# Editing a minibinder against a Chloroflexota thioredoxin-like protein

The target was a thioredoxin-like fold domain-containing protein from Chloroflexota.

Target sequence: MIKLQVYTSADCWTCEETERIVTDVVAHFPDVEVAVLDMMSAEKPDDVFAVPTYLINGRIVSLGNPTREELTQKLMSVQNGVVG

Starting binder: GMEEVKEKIKELVEILYEVGSMPPEIREKILNMLDKAETDEDFKELQELLEILEEHYKNNKEFIEEYFKAKQ

The two are predicted to dock like this:
Amino acid sequence: MIKLQVYTSADCWTCEETERIVTDVVAHFPDVEVAVLDMMSAEKPDDVFAVPTYLINGRIVSLGNPTREELTQKLMSVQNGVVG
Amino acid sequence: GMEEVKEKIKELVEILYEVGSMPPEIREKILNMLDKAETDEDFKELQELLEILEEHYKNNKEFIEEYFKAKQ
Repeated sequence: MIKLQVYTSADCWTCEETERIVTDVVAHFPDVEVAVLDMMSAEKPDDVFAVPTYLINGRIVSLGNPTREELTQKLMSVQNGVVG
Repeated sequence: GMEEVKEKIKELVEILYEVGSMPPEIREKILNMLDKAETDEDFKELQELLEILEEHYKNNKEFIEEYFKAKQ
């Protein structure tokens, strides 16, 4: 199971695009669990300083919005068993 | 040096805060780190933070520019 977490905030200009990027990319990955999380969540890692921030299996993979291709490649890398 | 890195961090923090990408609590945490930084180890930590903030800025640049144009 791959977990994609994305931290957002209500005041964030770019976060509407964040949800579109996630939706478009994850449609190609049936085995990905997606969580869109509020930046003020108690569960936020200490090393997340701004939004949007993308994590795959608890590791930061993008600071800000990646391109759809970049996010696809990151998910493919994890799917191939390189990242635990 | 250290003062140049601190000034760059302050600039990026205010930009990210203004566009809603950084909560006020994190802004205050970073500003406090800048006030307390003195050692070479602190300087290395600030350089790492600057790289993180620059990456956030780079990946959001078009939206940040649109924000400030709309505010004119």

All structures were computed, and every effect on binding was judged from those models rather than measured.

## Round 1: V19F and H56I

Binder V19, in helix 1, shared a backbone hydrogen bond with target W13, while H56, in helix 3, lay against target A50 and L63. With V19F and H56I, the binder likely ranked below the starting design, which remained the incumbent. The variant could not be placed reliably on the target, so no contacts explained the loss, and neither edit could be singled out.

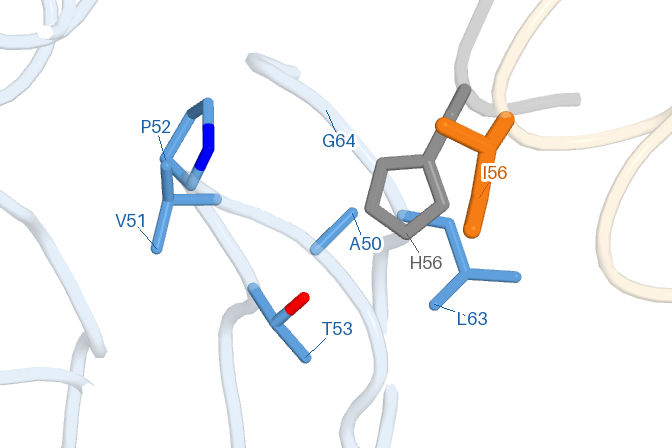
H56I near target A50, L63 and G64, with the old side chain gray, the new one orange and target residues blue. Here and below, any dashes link polar atoms that lie close in one sampled model; the text counts only contacts that most of the models share.

## Round 2: S21I and I52V

S21, in the binder's loop after helix 1, touched target V51 and hydrogen-bonded to its backbone. I52, in helix 3, met target F49 and L63. The S21I/I52V variant was predicted to bind worse and was dropped. Its docking was uncertain. Losing the serine hydroxyl may have loosened the loop, though I52V could also have contributed.

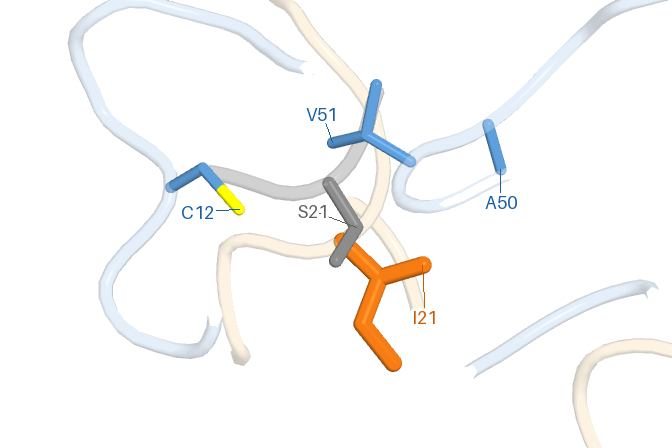
S21I beside target C12, A50 and V51.

## Round 3: N60S and F63I

On binder helix 3, N60 contacted target T14 and G64, and F63 rested on target T14 and E17. With N60S and F63I, the modelled complex seemed more tightly bound, and it became the incumbent. S60 kept target T14, while I63 reached both W13 and T14. The smaller pair may have fitted this target helix better, but their contributions were not separated.

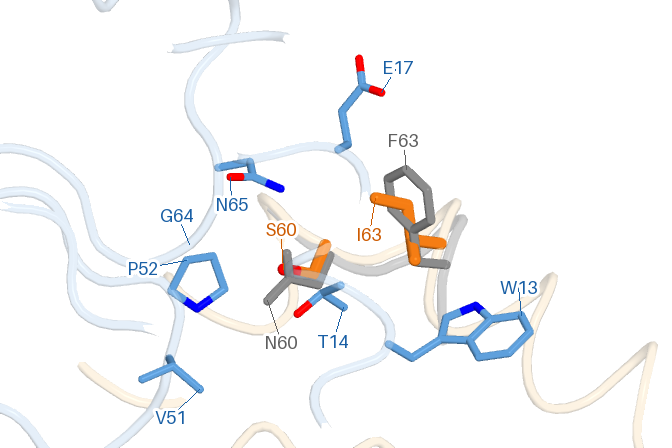
F63I and N60S with target W13, T14, E17 and G64.

## Round 4: P23S

The binder's loop residue P23 leaned on target M39. P23S was predicted to rank above the incumbent and was carried forward. Serine touched the same methionine, so the contacts did not explain the gain; perhaps removing the proline ring let the loop relax.

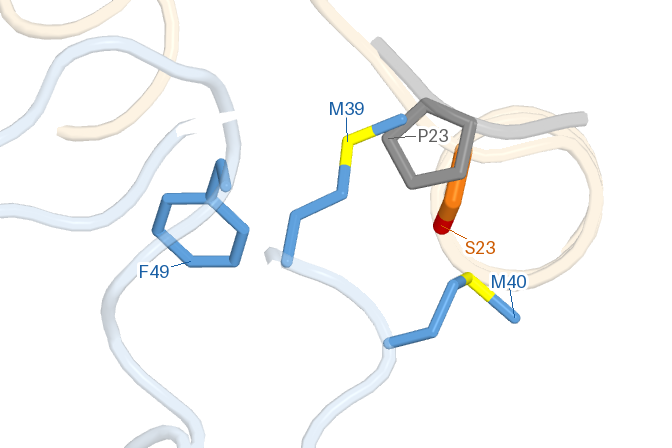
P23S near target M39, M40 and F49.

## Round 5: S21F

S21F put an aromatic ring in place of the loop serine that hydrogen-bonded to the backbone of target V51. The variant was discarded, with far worse predicted binding. No convincing arrangement of the complex emerged. Phenylalanine has no hydroxyl and was probably too bulky where the two backbones met.

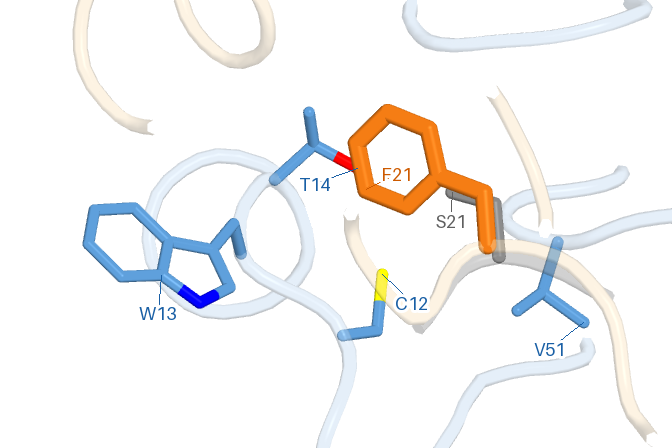
S21F, overlaid on the earlier design's pose, near target C12, W13, T14 and V51.

## Round 6: I52L and S60Y

In binder helix 3, I52 sat against target F49 and L63, and S60 against target T14. With I52L and S60Y, the computed complex seemed far more loosely bound, and the incumbent stood. The binder's position was unresolved. Tyrosine may have overfilled a space that had accepted asparagine and serine, although leucine's different branching could also have mattered.

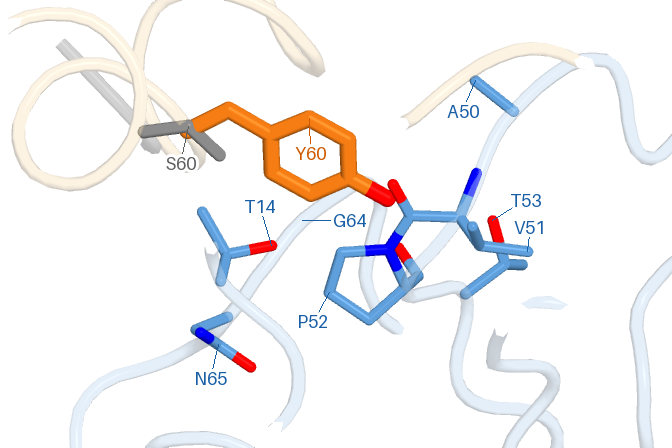
S60Y, superimposed on the earlier design's pose, near target T14, P52 and G64.

## Round 7: S21L

S21L gave the binder an aliphatic side chain where serine bonded to the main chain of target V51. The prediction ranked it far below the incumbent, so serine stayed. Again there was no dependable binding mode. Together with isoleucine and phenylalanine, leucine suggested that this site needed a small hydrogen-bonding residue.

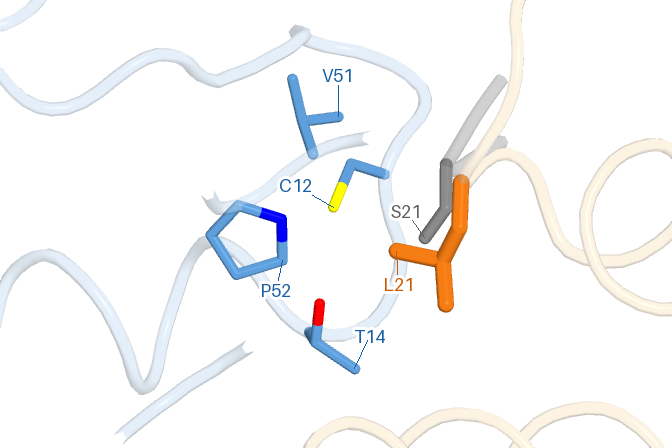
S21L, laid onto the earlier design's pose, beside target C12, T14, V51 and P52.

## Round 8: I26D

I26, in binder helix 2, made a hydrophobic contact with target F49. The I26D variant was a keeper, expected to bind better. Aspartate still touched F49 and added a salt bridge to target K44, while binder K29 gained a hydrogen bond to the backbone of target D46. A polar side chain apparently suited this loop, which offered polar partners beside the aromatic ring.

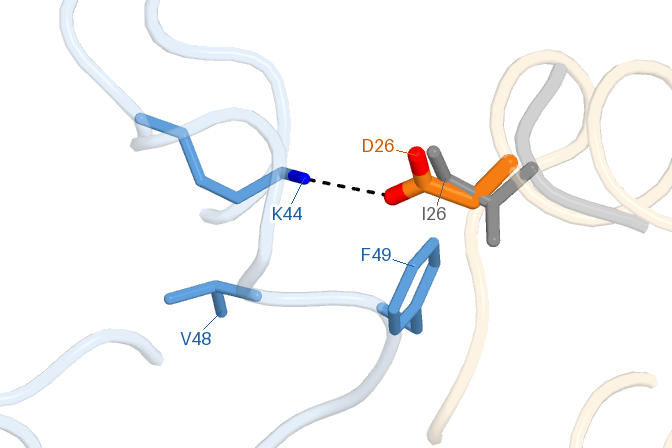
I26D with target K44, V48 and F49.

## Round 9: E54Q

E54, in binder helix 3, had no consistent partner on the target. With E54Q, the modelled complex seemed about as tightly bound, and the incumbent was retained. Glutamine found no partner either, so this charge probably mattered little to the interface.

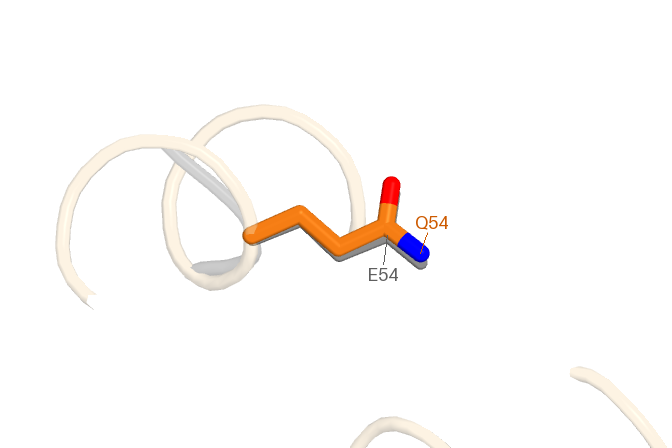
E54Q, with no target residue near enough to be drawn.

## Round 10: E25F and I64R

Binder E25, in helix 2, grazed target M40, and I64, in helix 3, just reached target T14. With E25F and I64R, the binder likely ranked far below the incumbent, and both edits were dropped. Neither new side chain engaged the target steadily. Binder V19 and S21 gained packing against target W13 and V51, respectively, but target T14 lost a hydrogen bond from binder S21 and its contact with S60, and binder I63 came off W13. These peripheral edits may have shifted how the binder sat.

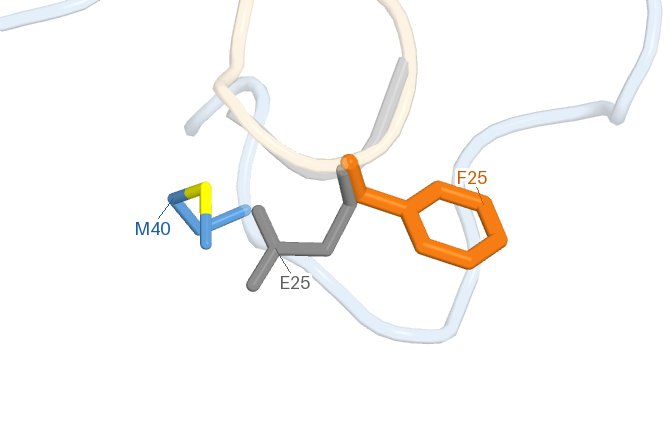
E25F near target M40.

## Round 11: H56T

H56T shortened the helix 3 residue that nestled against target A50 and L63. The variant was predicted to bind far worse and was set aside. Threonine only brushed target A50, L63 and G64, and binder I52 lost target F49. The small, branched side chain probably could not fill the space the flat imidazole had occupied.

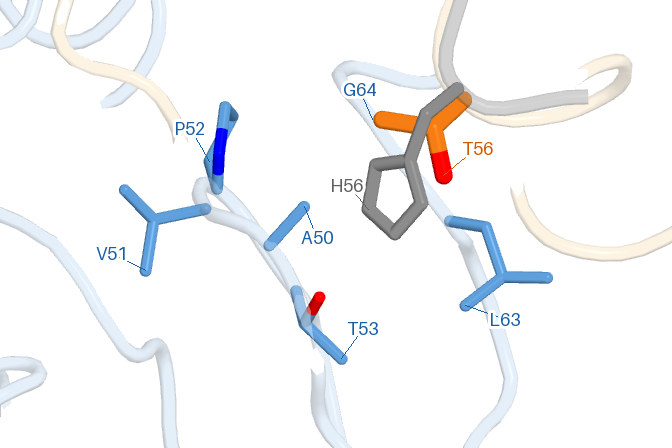
H56T beside target A50, L63 and G64.

## Round 12: E25A and D26I

On binder helix 2, E25 skimmed target M40, while D26 paired with target K44 and touched F49. With E25A and D26I, the predicted complex seemed looser, leaving the incumbent in place. A25 made no lasting contact, and I26 kept F49 without the salt bridge. Binder K29 lost its bond to target D46, and binder I30 left F49. This largely mirrored round 8, pointing to the loss of polarity at position 26, though E25A was not tested alone.

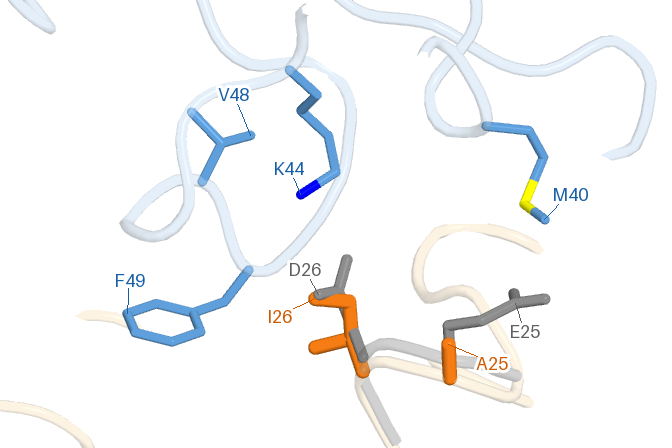
D26I and E25A with target M40, K44 and F49.

## Round 13: I63K and A70L

Along binder helix 3, I63 touched target W13 and T14, whereas A70 had no regular contact. With I63K and A70L, the binder likely ranked above the incumbent, and it took over. K63 preserved both contacts, added a hydrogen bond to W13 involving backbone, and formed a salt bridge with target E16. Binder L70 and E66 also met W13, and V19 gained target T14. Lysine's long stem and charged tip plausibly served both surfaces, while leucine helped cover the indole; either edit or both could have supplied the gain.

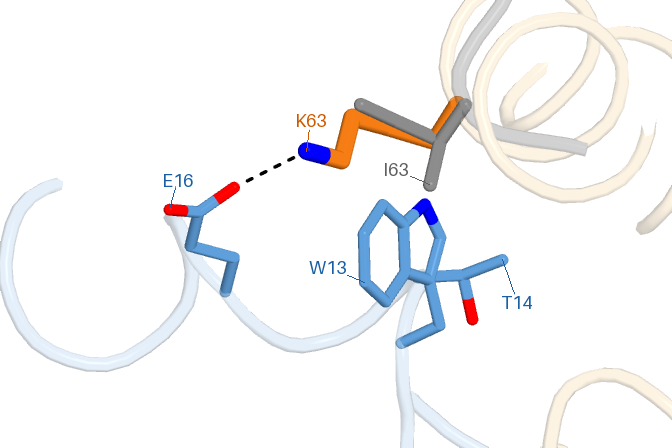
I63K with target W13, T14 and E16.

## Round 14: N59H and E66K

In the same binder helix, N59 hydrogen-bonded to the backbone of target L63 and touched G64, while E66 flanked target W13. The N59H/E66K variant was rejected, its computed binding far worse. Both new residues kept the old contacts, but binder K63 lost its packing against W13. That hardly explained so large a drop, although repulsion between binder K66 and K63 was one possibility.

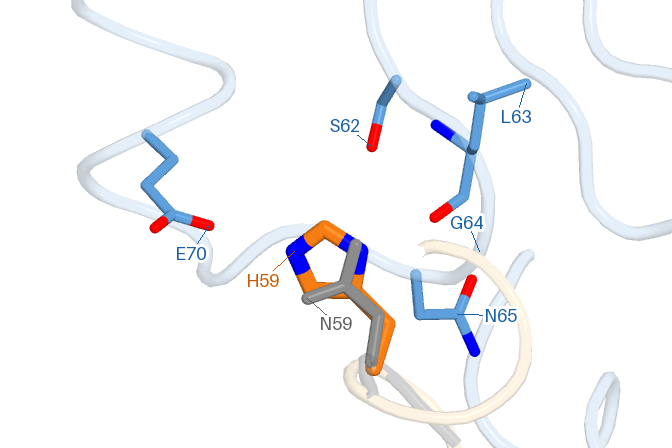
N59H near target L63, G64 and N65.

## Round 15: D26N

D26N neutralized the helix 2 aspartate that paired with target K44 and lay beside F49. The modelled complex seemed just as tightly bound, so D26 stayed. Asparagine retained the F49 contact and traded the salt bridge for hydrogen bonds to the backbone of target V48 and F49. Polar bonding to this loop therefore appeared to matter more than charge itself.

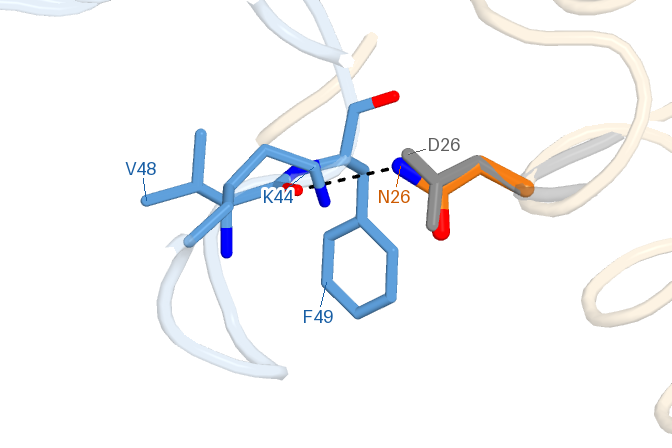
D26N beside target K44, V48 and F49.

## Round 16: V19I and H56F

V19, in binder helix 1, bonded backbone to backbone with target W13 and touched T14. H56, in helix 3, contacted target A50 and L63 and by now hydrogen-bonded to the G64 backbone. With V19I and H56F, the binder was predicted to rank far below the incumbent, and neither edit was kept.

I19 held the backbone bond but lost T14. F56 spread onto target V51 and P52 but gave up the hydrogen bond. Binder K29, I52 and N59 also lost their contacts with target D46, F49 and G64, respectively. Extra hydrophobic surface perhaps could not replace histidine's fit and polarity, though V19I may have shared responsibility.

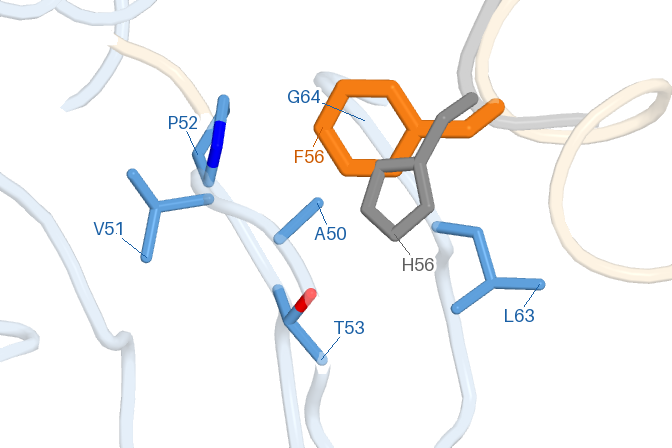
H56F with target A50, V51, P52, L63 and G64.

## The resulting design

The best design came from round 13. It differed from the start by P23S, I26D, N60S, F63K and A70L, and was predicted to bind far better, with a confidently modelled interface.

Final binder: GMEEVKEKIKELVEILYEVGSMSPEDREKILNMLDKAETDEDFKELQELLEILEEHYKNSKEKIEEYFKLKQ

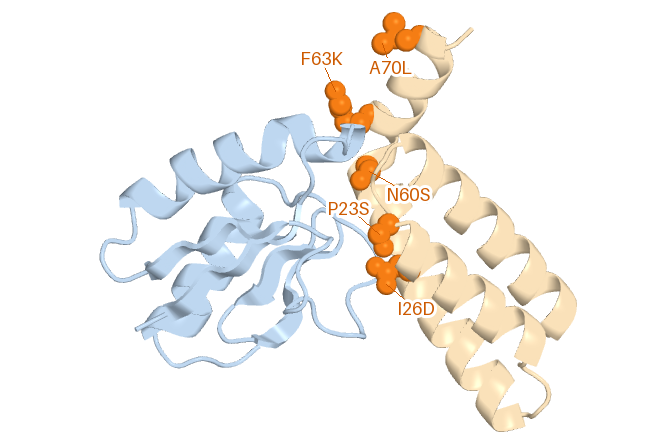
The whole final complex, with the target pale blue, the binder pale orange and side chains that differ from the start as orange spheres.

## What this target wants from a binder

The predictions favored a close backbone approach, with binder V19 bonded to target W13 and a small serine at 21 bonded to target V51 and T14. Serine also outperformed proline at binder position 23, beside target M39. Around target F49, the favored design combined hydrophobic binder residues I30, L49 and I52 with a polar edge: aspartate or asparagine at 26, and K29 reaching the backbone of target D46.

Along helix 3, the models preferred histidine at 56 against target A50, L63 and G64, supported by binder N59 and a small residue at 60. Further along, binder K63, E66, Y67 and L70 gathered long or aromatic side chains around target W13, with the lysine also pairing with target E16.

The clearest things to avoid in the predictions were hydrophobic bulk at binder position 21 and shrinking H56 to threonine. Paired edits also cautioned, less specifically, against hydrophobic replacements at 56, tyrosine at 60, large residues at the peripheral positions 25 and 64, and combining N59H with E66K.